Target: Nodulation protein L from *Methanosarcina barkeri* (the sequence may be one domain of it): MIHRALELTSKLNTSVLDEDEIRSLFSELIGSDVYDSFWVIPPFYTDFGRNIKVGKNVFINHACTFMDRGGVLTIEDDVKIGPKVNLITSNHPLNPSHRRAIMSTPIWVKRNVLIGAAATVFTRCNYRRKLCLGSCSCRYA
Starting binder, a minibinder of 93 residues: DDWYMVIFSDNAYTPETLKENIAFLKSQLEAQPKKKGGKKKKKPKKEILRKLFEMLIAVMEAYLKALEKGASPDTLEKLKKLIQLLTYLINNQ

Computed backbone of the complex, before any changes:
Amino acid sequence: MIHRALELTSKLNTSVLDEDEIRSLFSELIGSDVYDSFWVIPPFYTDFGRNIKVGKNVFINHACTFMDRGGVLTIEDDVKIGPKVNLITSNHPLNPSHRRAIMSTPIWVKRNVLIGAAATVFTRCNYRRKLCLGSCSCRYA
Amino acid sequence: DDWYMVIFSDNAYTPETLKENIAFLKSQLEAQPKKKGGKKKKKPKKEILRKLFEMLIAVMEAYLKALEKGASPDTLEKLKKLIQLLTYLINNQ
């Protein structure tokens, strides 16, 4: 799984690619077809890929890192992501006093959100809002 | 019933991050059609939102210049508060 993500992102990040090739590789990375209006500027980094979902007219600027092993990472329509943005999911249990009940902790970026350069969004800011909306008050680094 | 929201890092006031945000915001404004078609029905909120982003870019540029000139902490704080106000206005359209 991490080996697959490394191979695909290596191709994406080190090759001279046209727009269709970039969309095709990114579609393969996330396991579903992206829209023609989707765009990403390499380099792009991830630790899994298949938990990433992107909508129409989504733009991801260069040097972003989406850590989606810990949970589903949804980017809705018209979201614009600035350079060097990190979206980091976590695999923390909701109730640590129970057994090893491990739950996915998703990140959900609602439509029409713009995230500026160098922001880091953690699921722990969205832990109590499993369906994090674009208006959530996440901590930024 | 669409809304727009911007999220900036707490460290957005370094020269590197200011330059990146200025370039990013400019690129997003240049990519948006504002006059194509000529006959498009425009919502006043979209026109206001575009102007707010243009003002935000201008204030970020002023902040960057102030840093380069060694402006006082008080001057930088006033510019930061203006950036925060513009961000608030954008997020409450």

The interfaces described here were generated by a model, and the effects on binding were predicted by scoring them; nothing was measured.

## Variant 1: D2Y

The first template was the starting design itself. The mutation D2Y replaced a small, negatively charged residue in the binder's N-terminal loop with a large aromatic one. In the template, D2 only grazed the target's R111 and N112. The variant came out behind in the prediction, and the starting design remained the template. Y2 made no lasting contact with the target. Elsewhere, the side chain of the binder's S9 gained a hydrogen bond to the backbone of the target's A118, while the binder's F24 lost its contact with P83. A likely reason for the result is that the mutation removed a negative charge from the neighborhood of the positively charged R111.

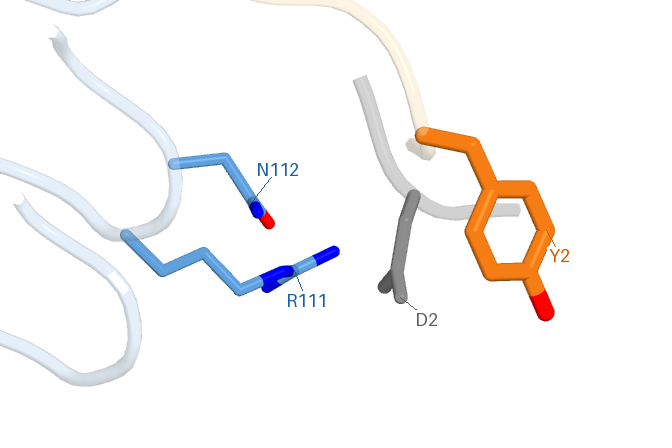
Close-up of D2Y, with the old side chain in gray, the new one in orange and the target's R111 and N112 in blue. Here and below, any dashes link polar atoms that lie close in one sampled model; the description keeps to bonds found in a majority of the models.

## Variant 2: W3S

The next mutation, W3S, lay one residue further along the same loop and exchanged a bulky aromatic side chain for a small polar one. W3 had touched the target through its backbone, which formed a hydrogen bond to N112; its large ring system made no recorded contact. Computed binding went up, and W3S was carried forward into the template. In the new model S3 hydrogen-bonded to the target's K130 through both its backbone and its side chain, in place of the bond to N112. The gain may reflect the fact that serine is small and can form hydrogen bonds itself, whereas the tryptophan ring had been contributing nothing visible.

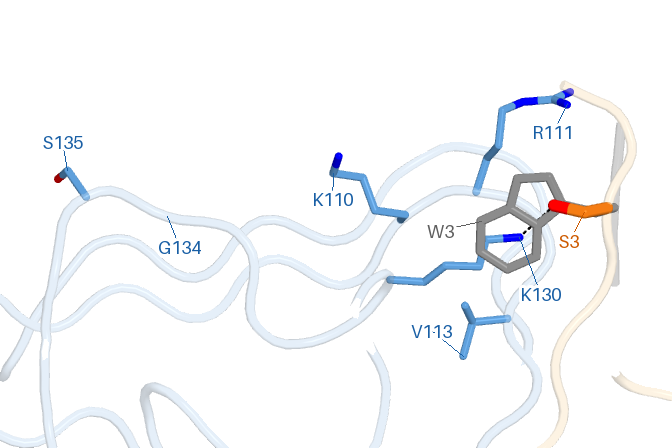
Close-up of W3S, with the target's K110, R111, V113, K130, G134 and S135.

## Variant 3: F8Y

F8 sits in the binder loop that follows strand 1, where its ring rested against the target's G116. The mutation F8Y kept the ring and added a hydroxyl group. This variant was predicted to diminish binding by a large margin, so the template stayed as it was. Y8 lost the contact with G116 and merely brushed G134. The binder's T17 also lost its contact with A117, although M5 gained one with V113. The added hydroxyl makes the side chain larger and more polar, which probably suited this close, nonpolar contact poorly.

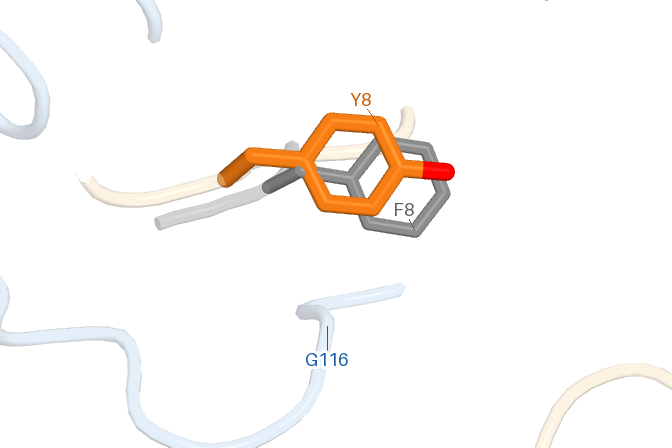
Close-up of F8Y, with the target's G116.

## Variant 4: D2A

Position 2 was revisited on the template that now carried S3. There, D2 formed a salt bridge with the target's R111, a firmer contact than it had shown in the starting design. The mutation D2A cut the side chain back to a methyl group. Predicted affinity was lower, and D2 was retained. A2 had no lasting contact with the target, and the neighboring D1 lost a backbone hydrogen bond to R111. Alanine carries no charge and cannot replace the salt bridge. Tyrosine at this position shared that shortcoming, so loss of the negative charge is an inference that fits both variants.

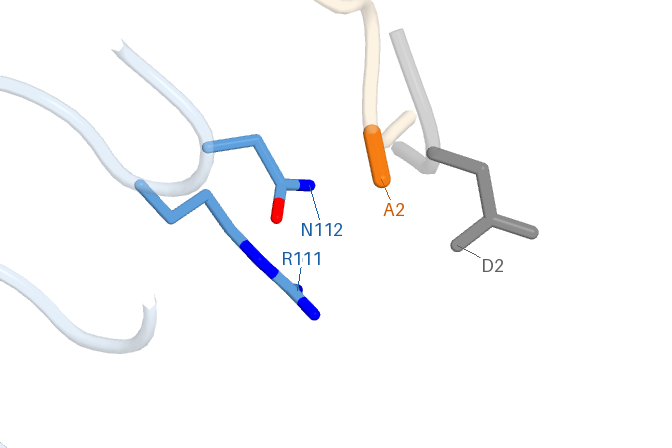
Close-up of D2A, with the target's R111 and N112.

## Variant 5: Q28F

Q28 lies on helix 1, where it rested against the target's K80. The mutation Q28F put a large, nonpolar aromatic ring in place of a polar amide. The variant came out ahead in the prediction and became the new template. F28 now reached the target's L114. Around it, the binder's E20 gained a contact with A117, and F24 gained contacts with I115 and G116; in exchange, F24 let go of F59 and L25 let go of L114. The likely benefit is hydrophobic: a phenylalanine ring can bury against a leucine side chain in a way that a polar glutamine cannot match.

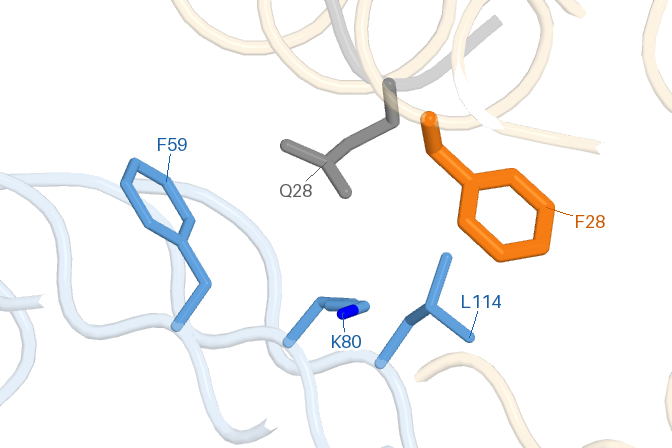
Close-up of Q28F, with the target's F59, K80 and L114.

## Variant 6: Y4F

Y4, in the N-terminal loop, lay against the target's N112 and L114. The mutation Y4F removed only the hydroxyl group and left the aromatic ring in place. Computed binding went down, and the template was unchanged. F4 kept both of its predecessor's contacts. The differences lay on helix 1, where F24 regained F59 but lost I115, L25 regained L114, and E20 lost A117. The contacts do not show what the hydroxyl was doing, so the cost of removing it remains unexplained.

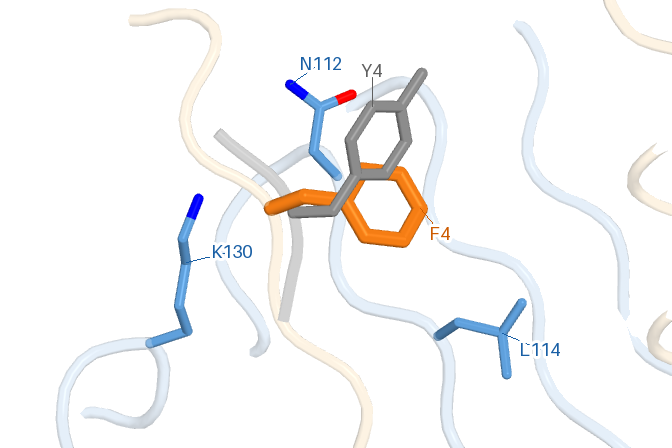
Close-up of Y4F, with the target's N112, L114 and K130.

## Variant 7: A31E

A31 is on helix 1, one turn beyond F28, and had no lasting contact with the target. The mutation A31E introduced a longer, negatively charged side chain. The prediction hardly moved, and the template was kept. E31 came only marginally within reach of the target's K80. The charges are opposite, but no salt bridge appeared in the model, which may be why the added acid brought no advantage.

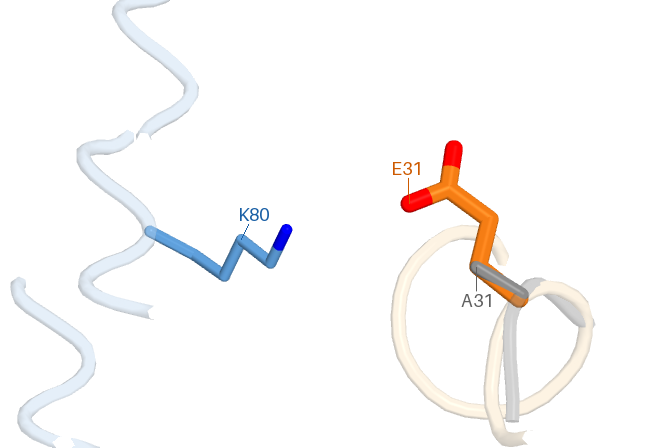
Close-up of A31E, with the target's K80.

## Variant 8: L25M

L25, also on helix 1, made only a glancing contact with the target's L114. The mutation L25M exchanged a branched nonpolar side chain for a longer, more flexible one. The variant fell far behind in the prediction, and L25 stayed in the template. M25 had no lasting contact, and the loss spread to its neighbors: the binder's V6 and F24 both came away from L114, and F24 also left I115. The drop was out of proportion to the small contact L25 had made. One inference is that the shape of leucine helped hold the surrounding nonpolar residues in place.

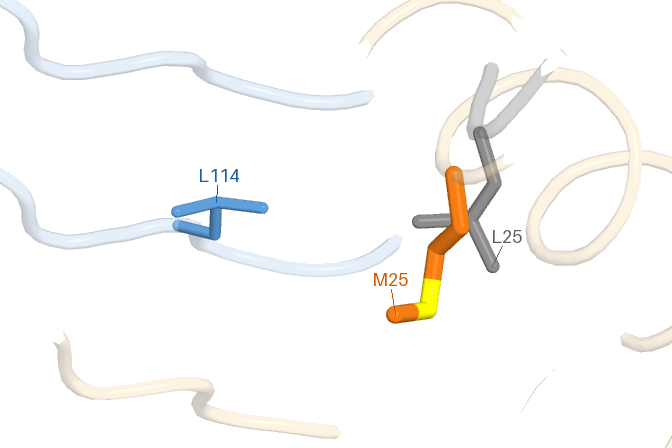
Close-up of L25M, with the target's L114.

## Variant 9: F8Y

F8Y was tried a second time, now on the template carrying both S3 and F28. As before, F8 rested against the target's G116. Predicted affinity was again much lower, and the template did not change. Y8 left G116 and had only slight contact with A119, while F24 lost L114. Since the same mutation failed by a wide margin on two templates, the preference for phenylalanine did not depend on residue 28. The extra size and polarity of the hydroxyl remain the plausible cause.

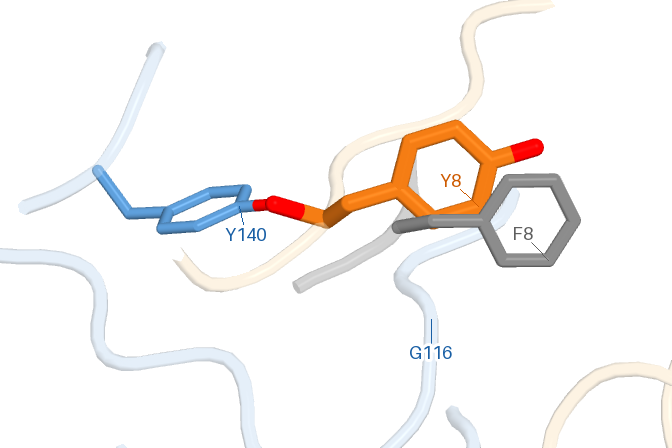
Close-up of F8Y on the later template, with the target's G116 and Y140.

## Variant 10: E16P

E16 stands near the start of helix 1, where it formed a salt bridge with the target's K84. The mutation E16P replaced this charged, flexible side chain with a rigid, uncharged ring. The variant was predicted to diminish binding, and E16 was kept. P16 had no lasting contact with the target. Two things changed at once, because the salt bridge disappeared and proline also restricts the backbone, so this variant alone could not show which mattered.

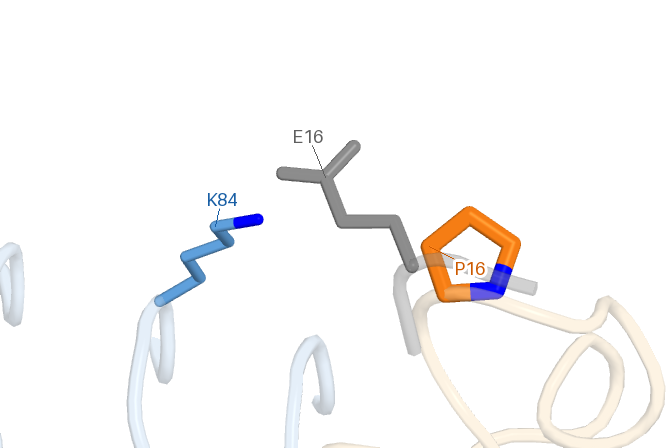
Close-up of E16P, with the target's K84.

## Variant 11: E16N

The same salt bridge between E16 and the target's K84 was tested with E16N, which swapped the acid for a shorter, uncharged polar residue. Computed binding was about level with the template, which was left unchanged. N16, like P16, made no lasting contact. Because the salt bridge was lost here too without a clear penalty, its absence does not account for the poorer result with proline. The rigidity of proline is the likelier explanation.

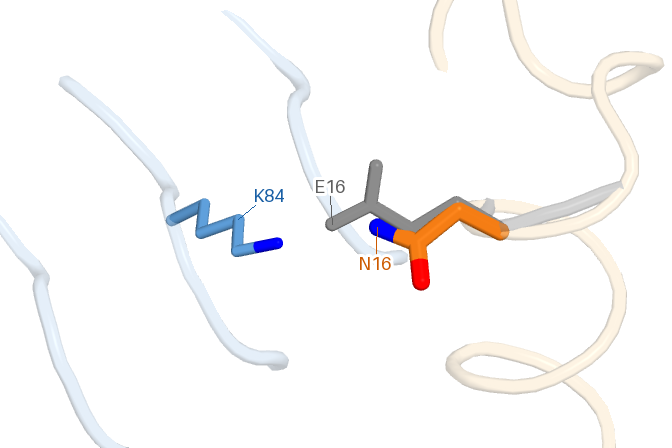
Close-up of E16N, with the target's K84.

## Variant 12: D1W

D1, the binder's first residue, reached the target through a backbone hydrogen bond to R111. The mutation D1W replaced its small, negatively charged side chain with a large aromatic one. The variant came out behind in the prediction, and D1 stayed. W1 had no lasting contact with the target. On helix 1, F24 gained F59 and L25 gained L114, while E20 lost A117 and F24 lost I115. Losing the bond to R111, together with a negative charge close to that basic residue, probably contributed.

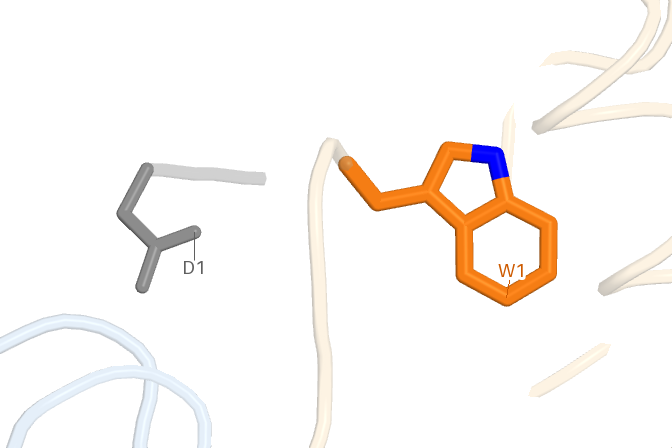
Close-up of D1W, with the old binder laid onto the new pose; no target residue is close enough to be drawn.

## Variant 13: E20I

E20, on helix 1, lay against the target's P83, K84 and A117 and formed a salt bridge with K84. The mutation E20I traded the acid for a branched nonpolar side chain. Binding was predicted to drop sharply, and the template kept E20. I20 still touched P83 and A117 but lost K84 altogether. The binder's E16 also lost its salt bridge with K84, T17 lost A117, and F24 lost L114. Isoleucine can serve the nonpolar part of this site, but it has no charge to offer the lysine, which is the probable weakness.

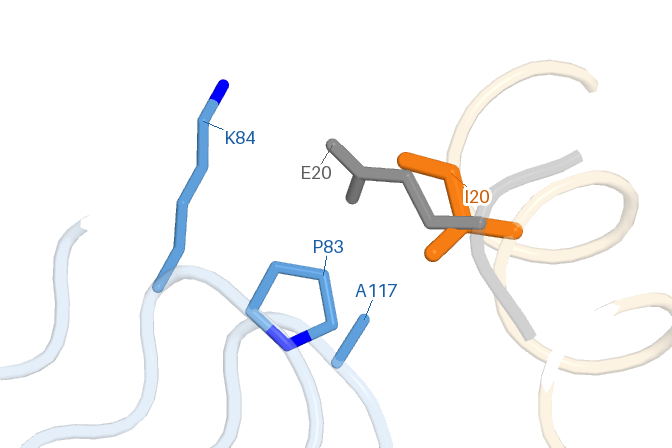
Close-up of E20I, with the target's P83, K84 and A117.

## Variant 14: S9G

S9, in the loop after strand 1, lay against the target's A119, and its side chain formed a hydrogen bond to the backbone of A118. The mutation S9G removed the side chain entirely. The prediction was essentially unchanged, and S9 remained in the template. G9 kept only faint contact with A119 and A141. The lost hydrogen bond therefore seems to have counted for little in the computed result.

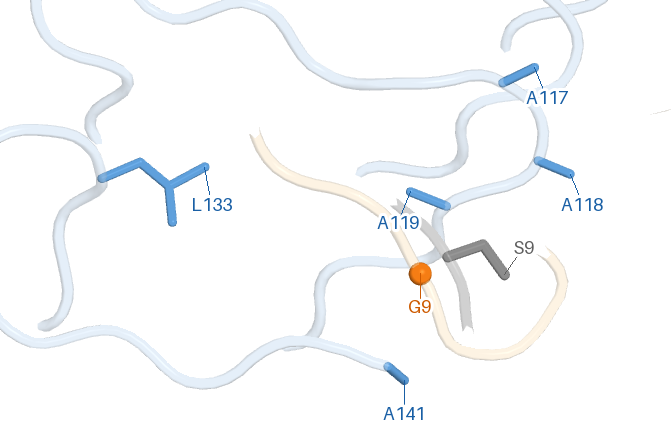
Close-up of S9G, with the target's A117, A118, A119, L133 and A141.

## Variant 15: M5T and E20D

Two mutations were made together. M5T, on strand 1, replaced a long nonpolar side chain with a short polar one at a residue whose backbone hydrogen-bonded with the backbones of the target's N112 and L114. E20D, on helix 1, shortened the acid that touched P83, K84 and A117 and formed the salt bridge with K84. The pair was predicted to boost binding, and both mutations entered the template. T5 kept both backbone pairings. D20 kept the salt bridge and its contacts with P83 and A117. Neither change was tested alone, so the gain cannot be assigned to one of them. The models show only that both substitutions preserved the main interactions at their positions.

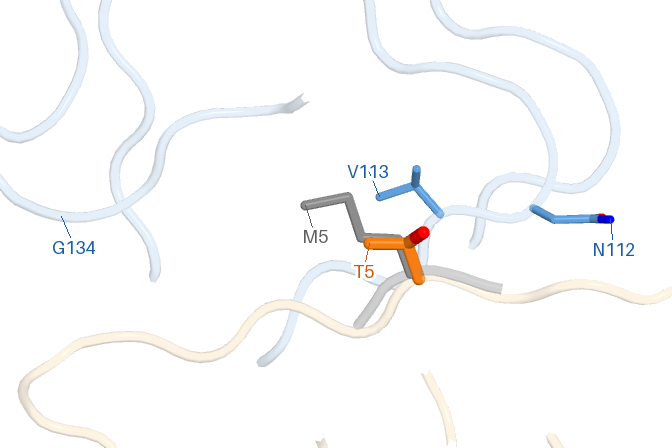
Close-up of M5T, with the target's N112, V113 and G134.

## Variant 16: P15E

P15 lies at the beginning of helix 1 and had no lasting contact with the target. The mutation P15E introduced a flexible, negatively charged side chain. The variant scored on a par with the template, which was not replaced. E15 made no lasting contact either, in keeping with the flat result.

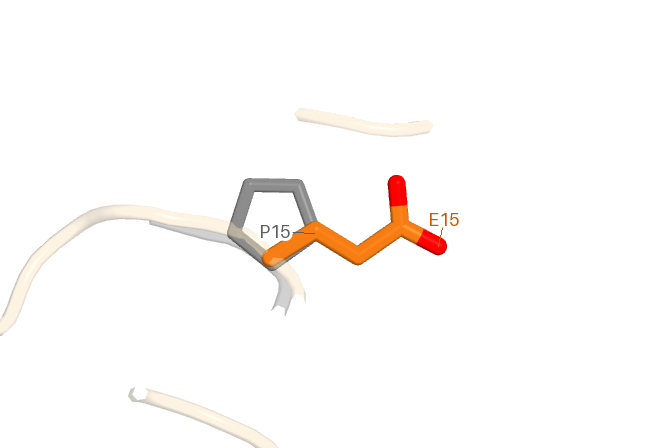
Close-up of P15E; no target residue is close enough to be drawn.

## The overall best

The best design was the variant that added M5T and E20D to W3S and Q28F. Its predicted affinity was far higher than that of the starting design.

Final binder: DDSYTVIFSDNAYTPETLKDNIAFLKSFLEAQPKKKGGKKKKKPKKEILRKLFEMLIAVMEAYLKALEKGASPDTLEKLKKLIQLLTYLINNQ

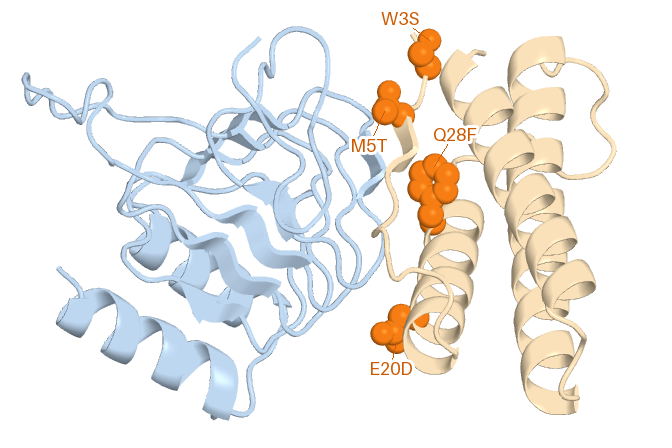
The whole final complex, with the target in pale blue, the binder in pale orange and the side chains that differ from the start as orange spheres.

## What this target wants from a binder

The predictions favor a binder that pairs a strand with the target's N112, L114 and G116 and lays a helix beside it. In the final model, the backbones of T5 and I7 make the strand pairing, so side chains there can vary only as far as the pairing survives. Threonine at position 5 was compatible with it, though its own effect is unknown.

The helix needs nonpolar side chains facing L114. F24 and F28 both reach it in the final model, and phenylalanine was favored over glutamine at position 28. L25 should stay leucine, since even methionine was costly. Position 8 calls for phenylalanine beside G116; tyrosine did badly there twice. At position 4 the reverse held, and tyrosine was preferred to phenylalanine for reasons the contacts leave open.

The target's basic residues favor acids, but not equally at every position. An acid at position 20, facing K84, appears important: isoleucine was much worse, while aspartate kept the salt bridge in a variant that improved. At position 16 the salt bridge to K84 seems dispensable, but proline is best avoided. Near R111, the aspartates at positions 1 and 2 are worth keeping, as every uncharged replacement tried was predicted to weaken binding. Between them and the strand, serine was favored over tryptophan at position 3, although its hydrogen bonds to K130 gave way to a backbone bond to N112 in the final model.

Positions 9, 15 and 31 tolerated the changes tried, which makes them reasonable places to adjust other properties. What the predictions advise against is bulk without contact in the N-terminal loop, added polarity at position 8, and loss of the acid facing K84 at position 20.